# Fitting a nanobody to a CoA-binding protein

A surface that mixes oily and charged side chains poses a double problem: a binder must cover the nonpolar groups without stranding the polar ones away from water. This site, formed by helices and neighbouring strands and loops, presented such a mixture. It belonged to a CoA-binding protein from Bacteroidota, possibly one domain of a longer chain.

Target sequence: MKTLVIGATTNKERYAYRAINSLIDKSHQVVAIGVKPGMALDVEIETEKIPFKSVDTVTLYVNPTIQKEYYDYVVSLKPRRVIFNPGTENPEFVQLLEQNGIDSEIACTLVLLATNQY

Starting nanobody (VHH) sequence: QVQLVESGGGLVQAGGSLRLSCTASGYTSNLAFMAWYRQAPGKERELVAAITPGGFALYADSVKGRFTISRDNTKNTVSLQMDSLKPEDTAVYYCNANLFDGSSGKLEPFWGQGTQVTVSS

Structure prediction before any mutation:
Amino acid sequence: MKTLVIGATTNKERYAYRAINSLIDKSHQVVAIGVKPGMALDVEIETEKIPFKSVDTVTLYVNPTIQKEYYDYVVSLKPRRVIFNPGTENPEFVQLLEQNGIDSEIACTLVLLATNQY
Amino acid sequence: QVQLVESGGGLVQAGGSLRLSCTASGYTSNLAFMAWYRQAPGKERELVAAITPGGFALYADSVKGRFTISRDNTKNTVSLQMDSLKPEDTAVYYCNANLFDGSSGKLEPFWGQGTQVTVSS
Repeated sequence: MKTLVIGATTNKERYAYRAINSLIDKSHQVVAIGVKPGMALDVEIETEKIPFKSVDTVTLYVNPTIQKEYYDYVVSLKPRRVIFNPGTENPEFVQLLEQNGIDSEIACTLVLLATNQY
Repeated sequence: QVQLVESGGGLVQAGGSLRLSCTASGYTSNLAFMAWYRQAPGKERELVAAITPGGFALYADSVKGRFTISRDNTKNTVSLQMDSLKPEDTAVYYCNANLFDGSSGKLEPFWGQGTQVTVSS
């Protein structure tokens, strides 16, 4: 299944990078958007809102203020779900997702992957 | 070497309570999360609960509302408070720790030897 990571980084110590690593290790397809271009493992970090196709899951590693720029974009991708990692919780976005038939989940992506709950 | 030591298992009557503890040693500060799994005879090992250092907790549906996972940061201990126990909770319970490998950044799991929990009717 394809996962879009919003807030991707080349910094190996950040949870977004660790999530990309775990997604690849579990054989998920990964696409990534971040503020700086670069590579997270073999995943190219895009700096623009690419209209990726067939995105099943969006996992958020950006705060609610930054998320406002992504509302229409994420809805346009029509994912099955959006995951709000710790520190990214956003009731306004959750309400928007519900209005558009998109599931929301407040969870840690790393824990879901490691426990086979992804 | 990472080592995990479970304690607190035993025999209890249905409706009773037990508290499991797991003490981790021999690791760096790269802990991603700790978990409890269980395995009943003839069944696959299954997740019971997981907890991160930041306090995010995840529970299997079968134990929600009855079990509580917690972490004591001062003692490197994770605990599982098991209330309202049922015979179906009978299993060997394993402590699990997941650490980031410093060079690869991948998660590496570590397991305790397990502690038996038996719930009689």

All structures and binding effects here were computed, not measured, and may be mistaken. Residues are numbered sequentially along each chain, without an antibody numbering scheme. Every substitution was made in the nanobody, and target residues are identified as such. Each mutant was built from and compared with the parent, the best design up to that point.

## Mutant 1: L58Y, S103Y, S104L

L58 in CDR2 lay against target L112 and Q117. In CDR3, S103 grazed target K12, and S104 made a backbone hydrogen bond to target N21. The substitutions were expected to hurt binding severely, and no reliable complex emerged. All three added bulk, so crowding was plausible, but none could be singled out.

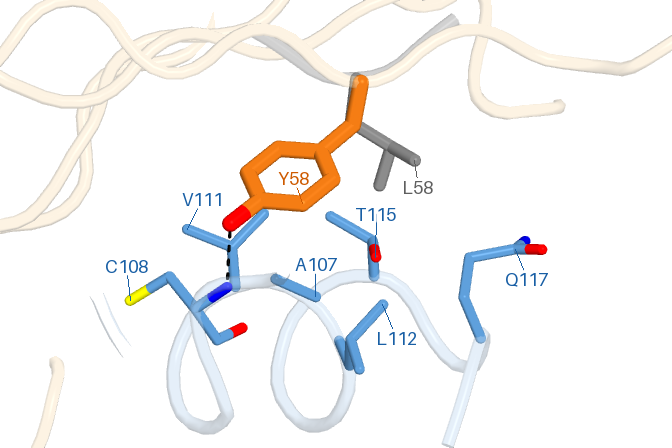
L58Y is shown near target A107, C108, V111, L112, T115 and Q117, with the old side chain gray, the new one orange and target residues blue. In every panel, a dashed line is a polar contact in that particular model; only those that persist from model to model count as bonds in the text.

## Mutant 2: T28I, L58I, F100I

T28 in CDR1 had no lasting contact, L58 met target L112 and Q117, and F100 in CDR3 rested on target Y15, R18 and L110. This combination was expected to hurt greatly, and its placement was uncertain. Isoleucine is nonpolar but branches close to the backbone, so it may have reproduced neither leucine's shape nor phenylalanine's reach.

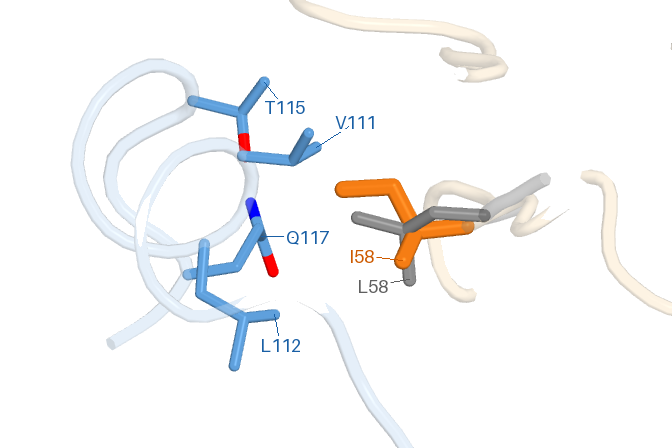
L58I is shown beside target V111, L112, T115 and Q117.

## Mutant 3: N30L, S103H

N30 in CDR1 had no steady partner, while S103 only brushed target K12. Together the substitutions were expected to make little difference, so the parent was kept. L30 lightly touched target R18, and H103 held no persistent contact. Both positions probably lay too near the rim for these changes to matter.

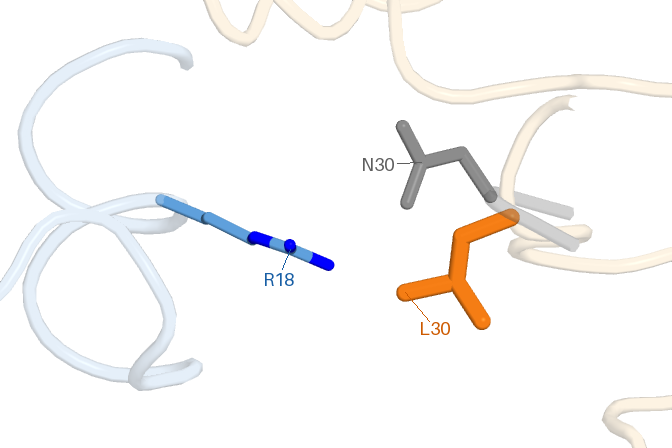
N30L is shown with target R18.

## Mutant 4: F100M

Only F100 changed, exchanging the ring that lay against target Y15, R18 and L110 for a flexible chain. Methionine was expected to hurt badly, with no dependable binding orientation. Nonpolar character alone was evidently insufficient. A flat, rigid ring can settle against both tyrosine and arginine, which may explain the preference for phenylalanine.

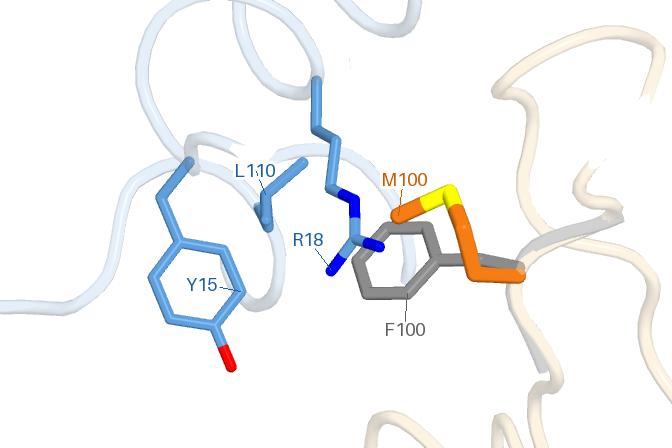
F100M is overlaid on the parent's pose beside target Y15, R18 and L110.

## Mutant 5: F33M, L58I

F33 in CDR1 covered target V111, A114 and T115, and L58 lay nearby on target L112 and Q117. The pair was expected to hurt substantially, and the complex could not be modelled with confidence. Both changes preserved nonpolar character while altering shape, suggesting a need for close fit on this helix at one or both positions.

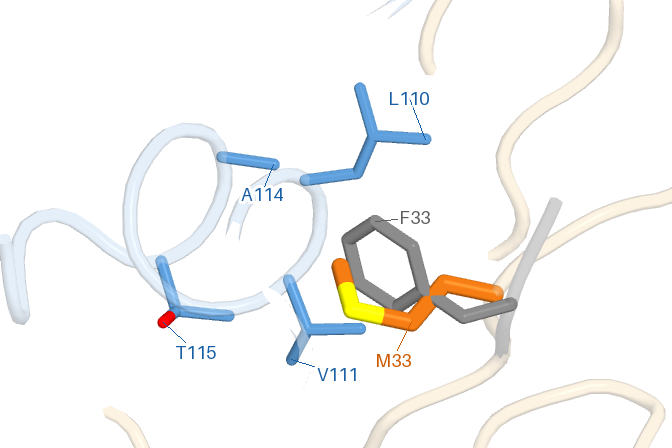
F33M is superimposed on the parent's pose with target L110, V111, A114 and T115.

## Mutant 6: F33N, L58Q, K106N

Amides replaced F33, which covered target V111, A114 and T115; L58, which met target L112 and Q117; and CDR3 residue K106, which formed a salt bridge with target D25. The set was expected to hurt heavily, and no trustworthy arrangement was found. Losing nonpolar cover, the charge pair or both could have been responsible.

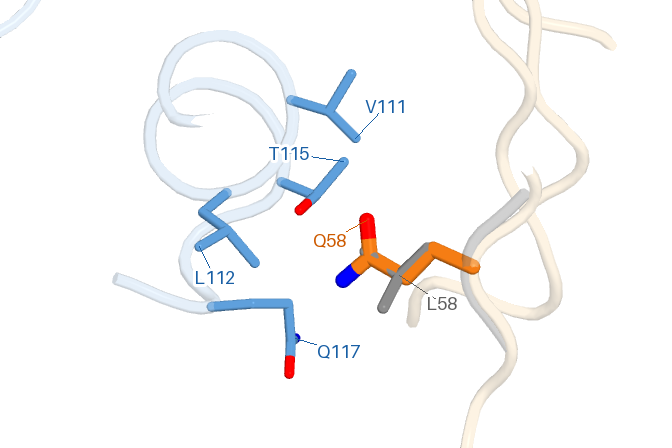
L58Q is placed on the parent's pose near target V111, L112, T115 and Q117.

## Mutant 7: L58H, G105D

L58 leaned on target L112 and Q117, while G105 in CDR3 skimmed target R18 and N21. These substitutions were expected to help, and the mutant became the parent.

H58 only grazed target L112, but D105 made a backbone hydrogen bond to target N21. Nearby in CDR2, F56 left target V111 and gained target P86 and I106. The benefit may have come from this repacking or from restricting a flexible glycine position; the two substitutions were not tested separately.

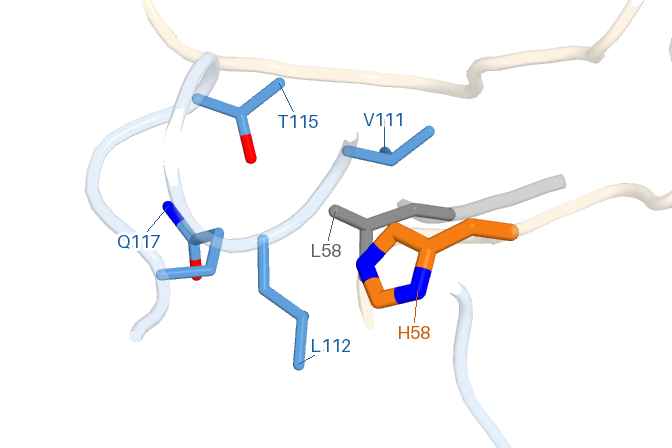
L58H is shown among target V111, L112, T115 and Q117.

## Mutant 8: F56H, L107H

F56 now spanned target P86, I106, A107 and C108, whereas L107 in CDR3 just reached target A114. The two histidines were expected to hurt considerably, leaving the binding geometry unresolved. A smaller, more polar ring probably suited the nonpolar patch under F56 poorly, although L107H may also have contributed.

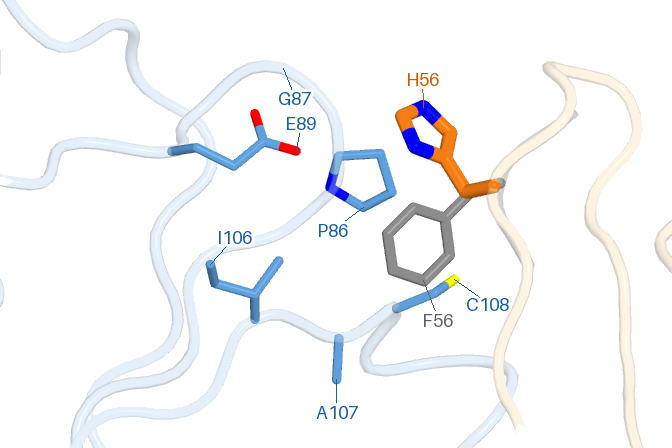
F56H is overlaid on the parent's pose with target P86, G87, E89, I106, A107 and C108.

## Mutant 9: T52Q, F100E, D105L

T52 in CDR2 contacted target C108, F100 lay on target R18 and L110, and the backbone of D105 bonded to target N21. The trio was expected to hurt sharply, and no convincing complex resulted. Glutamate can pair with arginine, but here it meant surrendering the ring and putting charge near a leucine. That was a plausible cost, though not an isolated one.

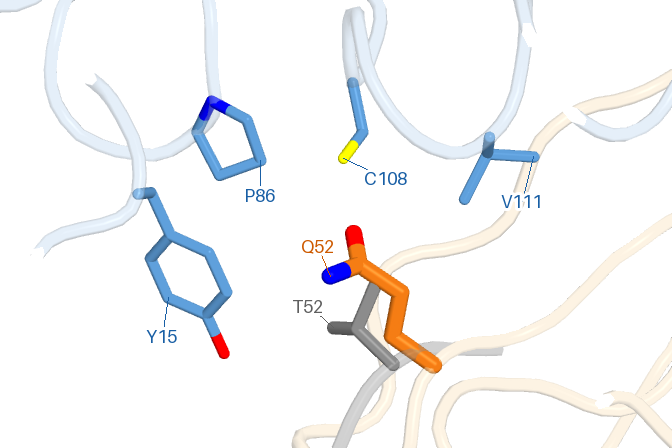
T52Q is shown near target Y15, P86, C108 and V111.

## Mutant 10: P53I, S104T, D105L

P53 in CDR2 and S104 made glancing contacts with target Y15 and N21, respectively, while D105 held its backbone hydrogen bond to target N21. The combination was expected to help, and all three substitutions were carried forward.

I53 still only brushed target Y15. T104 now supplied the backbone bond to target N21, and L105 settled against target K12. Lysine has a hydrocarbon stem beneath its charged tip, so leucine may have added useful packing, though the credit could not be divided.

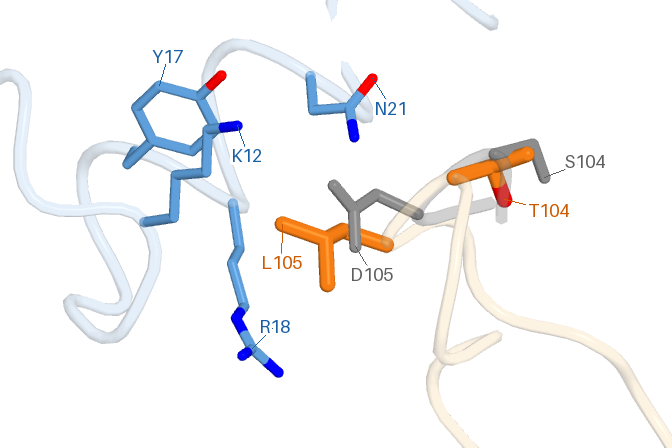
D105L and S104T are shown with target K12, Y17, R18 and N21.

## Mutant 11: F100Y, L105W, K106Y

F100 contacted target Y15, R18 and L110, L105 lay along target K12, and K106 both touched target D25 and paired with its charge. The aromatic replacements were expected to hurt severely, with no reliable fit to the target. The added hydroxyl at 100, extra bulk at 105 and lost charge at 106 were all possible causes.

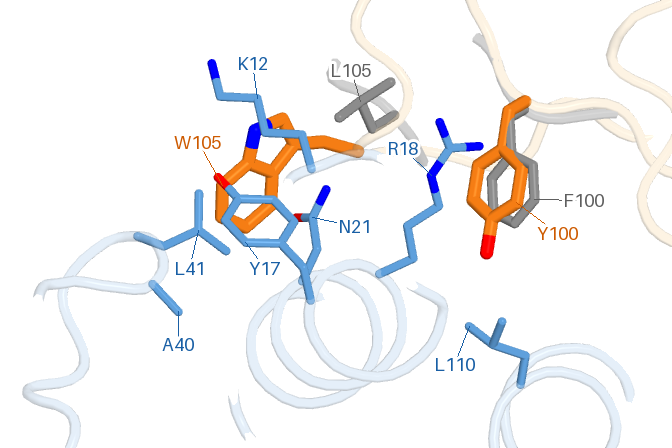
L105W and F100Y are superimposed on the parent's pose near target K12, Y17, R18, N21, A40, L41 and L110.

## Mutant 12: F33W, T52N

F33 sat on target V111, A114 and T115, and T52 met target C108. This pair was expected to hurt greatly, and the nanobody's position remained uncertain. Tryptophan may have been too large for the space, while asparagine removed threonine's methyl group. Either could have disturbed the packing.

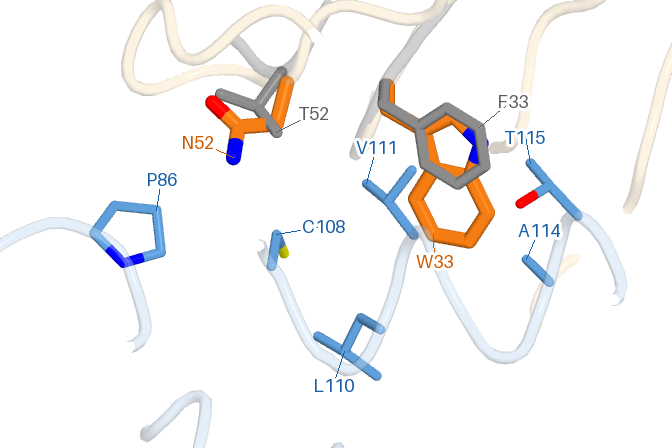
F33W and T52N are placed on the parent's pose with target P86, C108, L110, V111, A114 and T115.

## Mutant 13: A50K

A50 in CDR2 made only light contact with target V111. Lysine here was expected to hurt badly, and no credible complex was obtained. A long, charged side chain probably found neither room nor enough water beside the valine. A light contact thus did not guarantee that a position was free to vary.

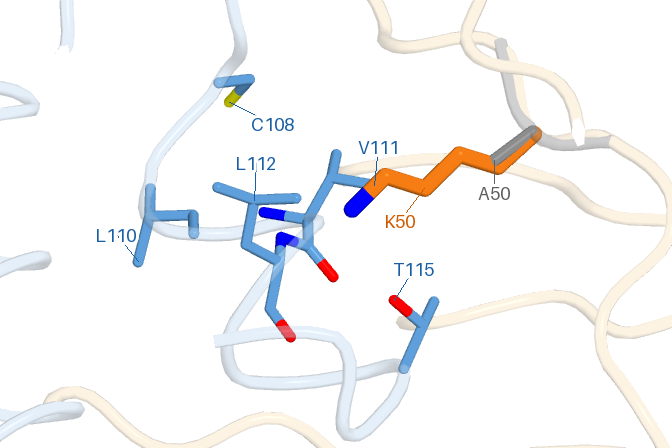
A50K is overlaid on the parent's pose among target C108, L110, V111, L112 and T115.

## Mutant 14: A32F

A32 in CDR1 had no sustained contact with the target. Phenylalanine was expected to help, and this mutant became the parent.

The new ring reached target Y15, C108 and L110, apparently filling nonpolar space that alanine had left empty. T52 lost its contact with target C108, while H58 gained packing against target C108 and V111 and a hydrogen bond to the backbone of target C108. The single substitution therefore seemed to act both directly and by resettling CDR2.

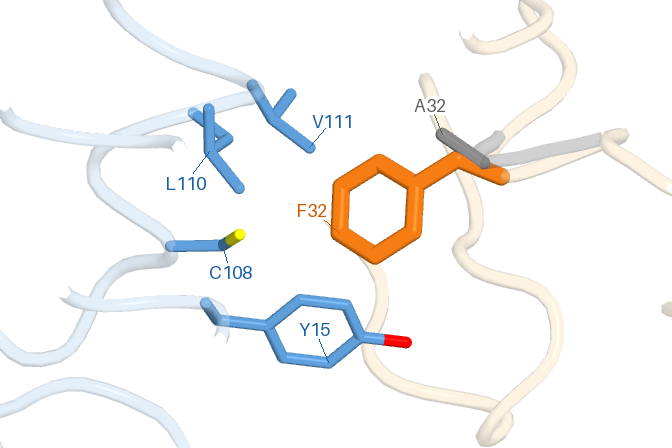
A32F is shown with target Y15, C108, L110 and V111.

## Mutant 15: L105F, K106N, L107F

L105 rested on target K12 and L107 on target L110. Between them, K106 lay against target N21 and D25, forming a salt bridge with the latter. The substitutions were expected to hurt by a wide margin.

The nanobody shifted. F105 touched target K12 and N21 and made a backbone bond to the latter, while F107 covered target L110 and A114. However, N106 offered target D25 only a neutral hydrogen bond, H58 lost its bond and packing with target C108, and T104 lost its bond to target N21. These losses probably outweighed the new contacts.

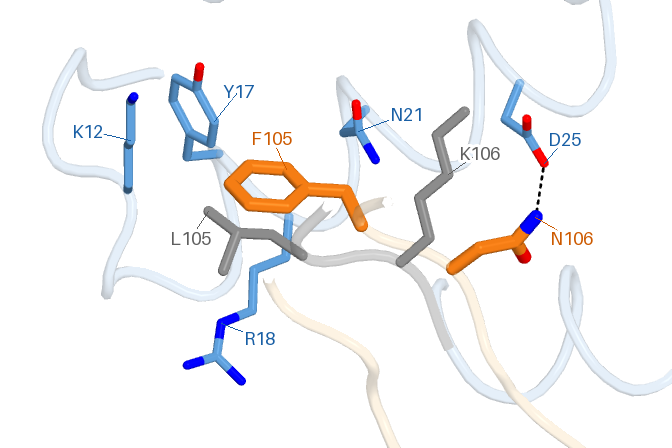
L105F and K106N are shown near target K12, Y17, R18, N21 and D25.

## Mutant 16: F33N, A50I, F56Y

F33 covered target V111, A114 and T115, A50 grazed target V111, and F56 lay on target P86, I106 and A107. Changing all three was expected to hurt heavily, and no dependable model of the complex emerged. Added polarity over the two patches, or crowding at 50, could have explained the loss.

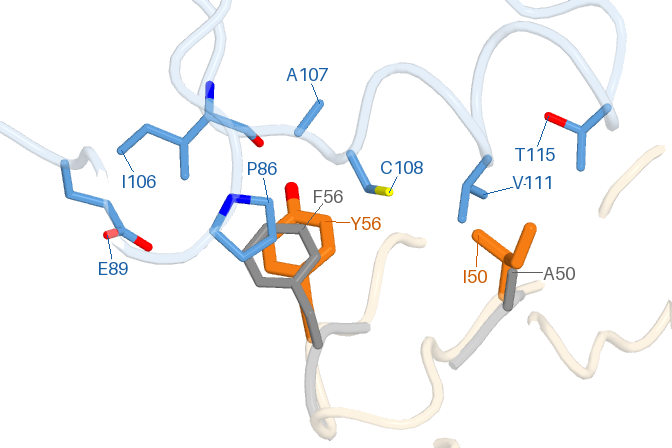
F56Y and A50I are superimposed on the parent's pose with target P86, E89, I106, A107, C108, V111 and T115.

## Mutant 17: F32L, L99Y

F32 contacted target Y15, C108 and L110, whereas L99 in CDR3 had no regular partner. The pair was expected to hurt, and the parent stood. L32 kept target Y15 and L110 but missed target C108, and K106 lost its packing on target N21. Y99 found no steady contact. Leucine probably filled the space less fully, although an indirect effect of Y99 remained possible.

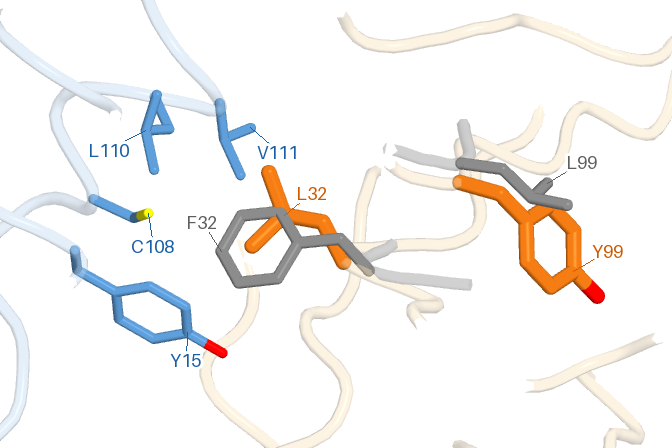
F32L and L99Y are shown with target Y15, C108, L110 and V111.

## Mutant 18: H58F

H58 lay against target A107, C108 and V111 and hydrogen-bonded to the backbone of target C108. Phenylalanine was expected to hurt and was not adopted. F58 kept no stable contact. Its ring lacks histidine's nitrogens, so the hydrogen bond had probably helped hold this side chain against the target.

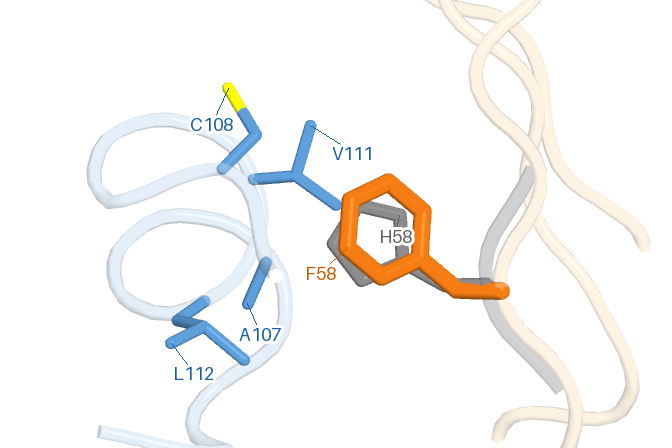
H58F is shown beside target A107, C108, V111 and L112.

## What the target asked of a binder

The best design was mutant 14, which differed from the start by A32F, P53I, L58H, S104T and G105L. Its interface was modelled with confidence, and it was predicted to bind far better than the starting nanobody.

Final sequence: QVQLVESGGGLVQAGGSLRLSCTASGYTSNLFFMAWYRQAPGKERELVAAITIGGFAHYADSVKGRFTISRDNTKNTVSLQMDSLKPEDTAVYYCNANLFDGSTLKLEPFWGQGTQVTVSS

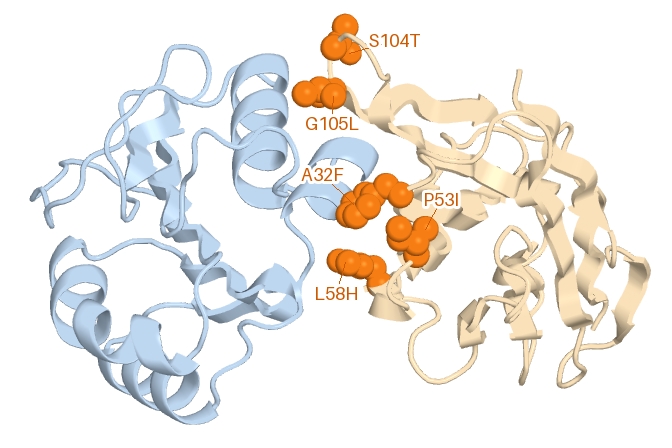
The final complex is shown with the target pale blue, the binder pale orange and side chains that differ from the start as orange spheres.

The predictions favored a core of well-fitted rings: F32 on target Y15, C108 and L110; F33 on target V111, A114 and T115; F56 on target P86, I106 and A107; and F100 against target R18. Framework residue L47, never varied, extended the contact to target T115 and Q117. At 58 they favored histidine, which could both pack and bond to the backbone of target C108. Single substitutions supported the choices at 32, 58 and 100, whereas the evidence at 33 and 56 came from combinations.

Along CDR3, the favored arrangement combined a backbone bond from T104 to target N21, leucines at 105 and 107 against target K12 and L110, and a positive charge at 106 for target D25.

The predictions argued against lysine at 50, a flexible chain at 100 and a purely nonpolar ring at 58. Less directly, they discouraged resizing F33, adding polarity at 33 or 56, and adding bulk to CDR3 while giving up the salt bridge. Extra size was most clearly favored at 32, where nonpolar target surface lay within reach.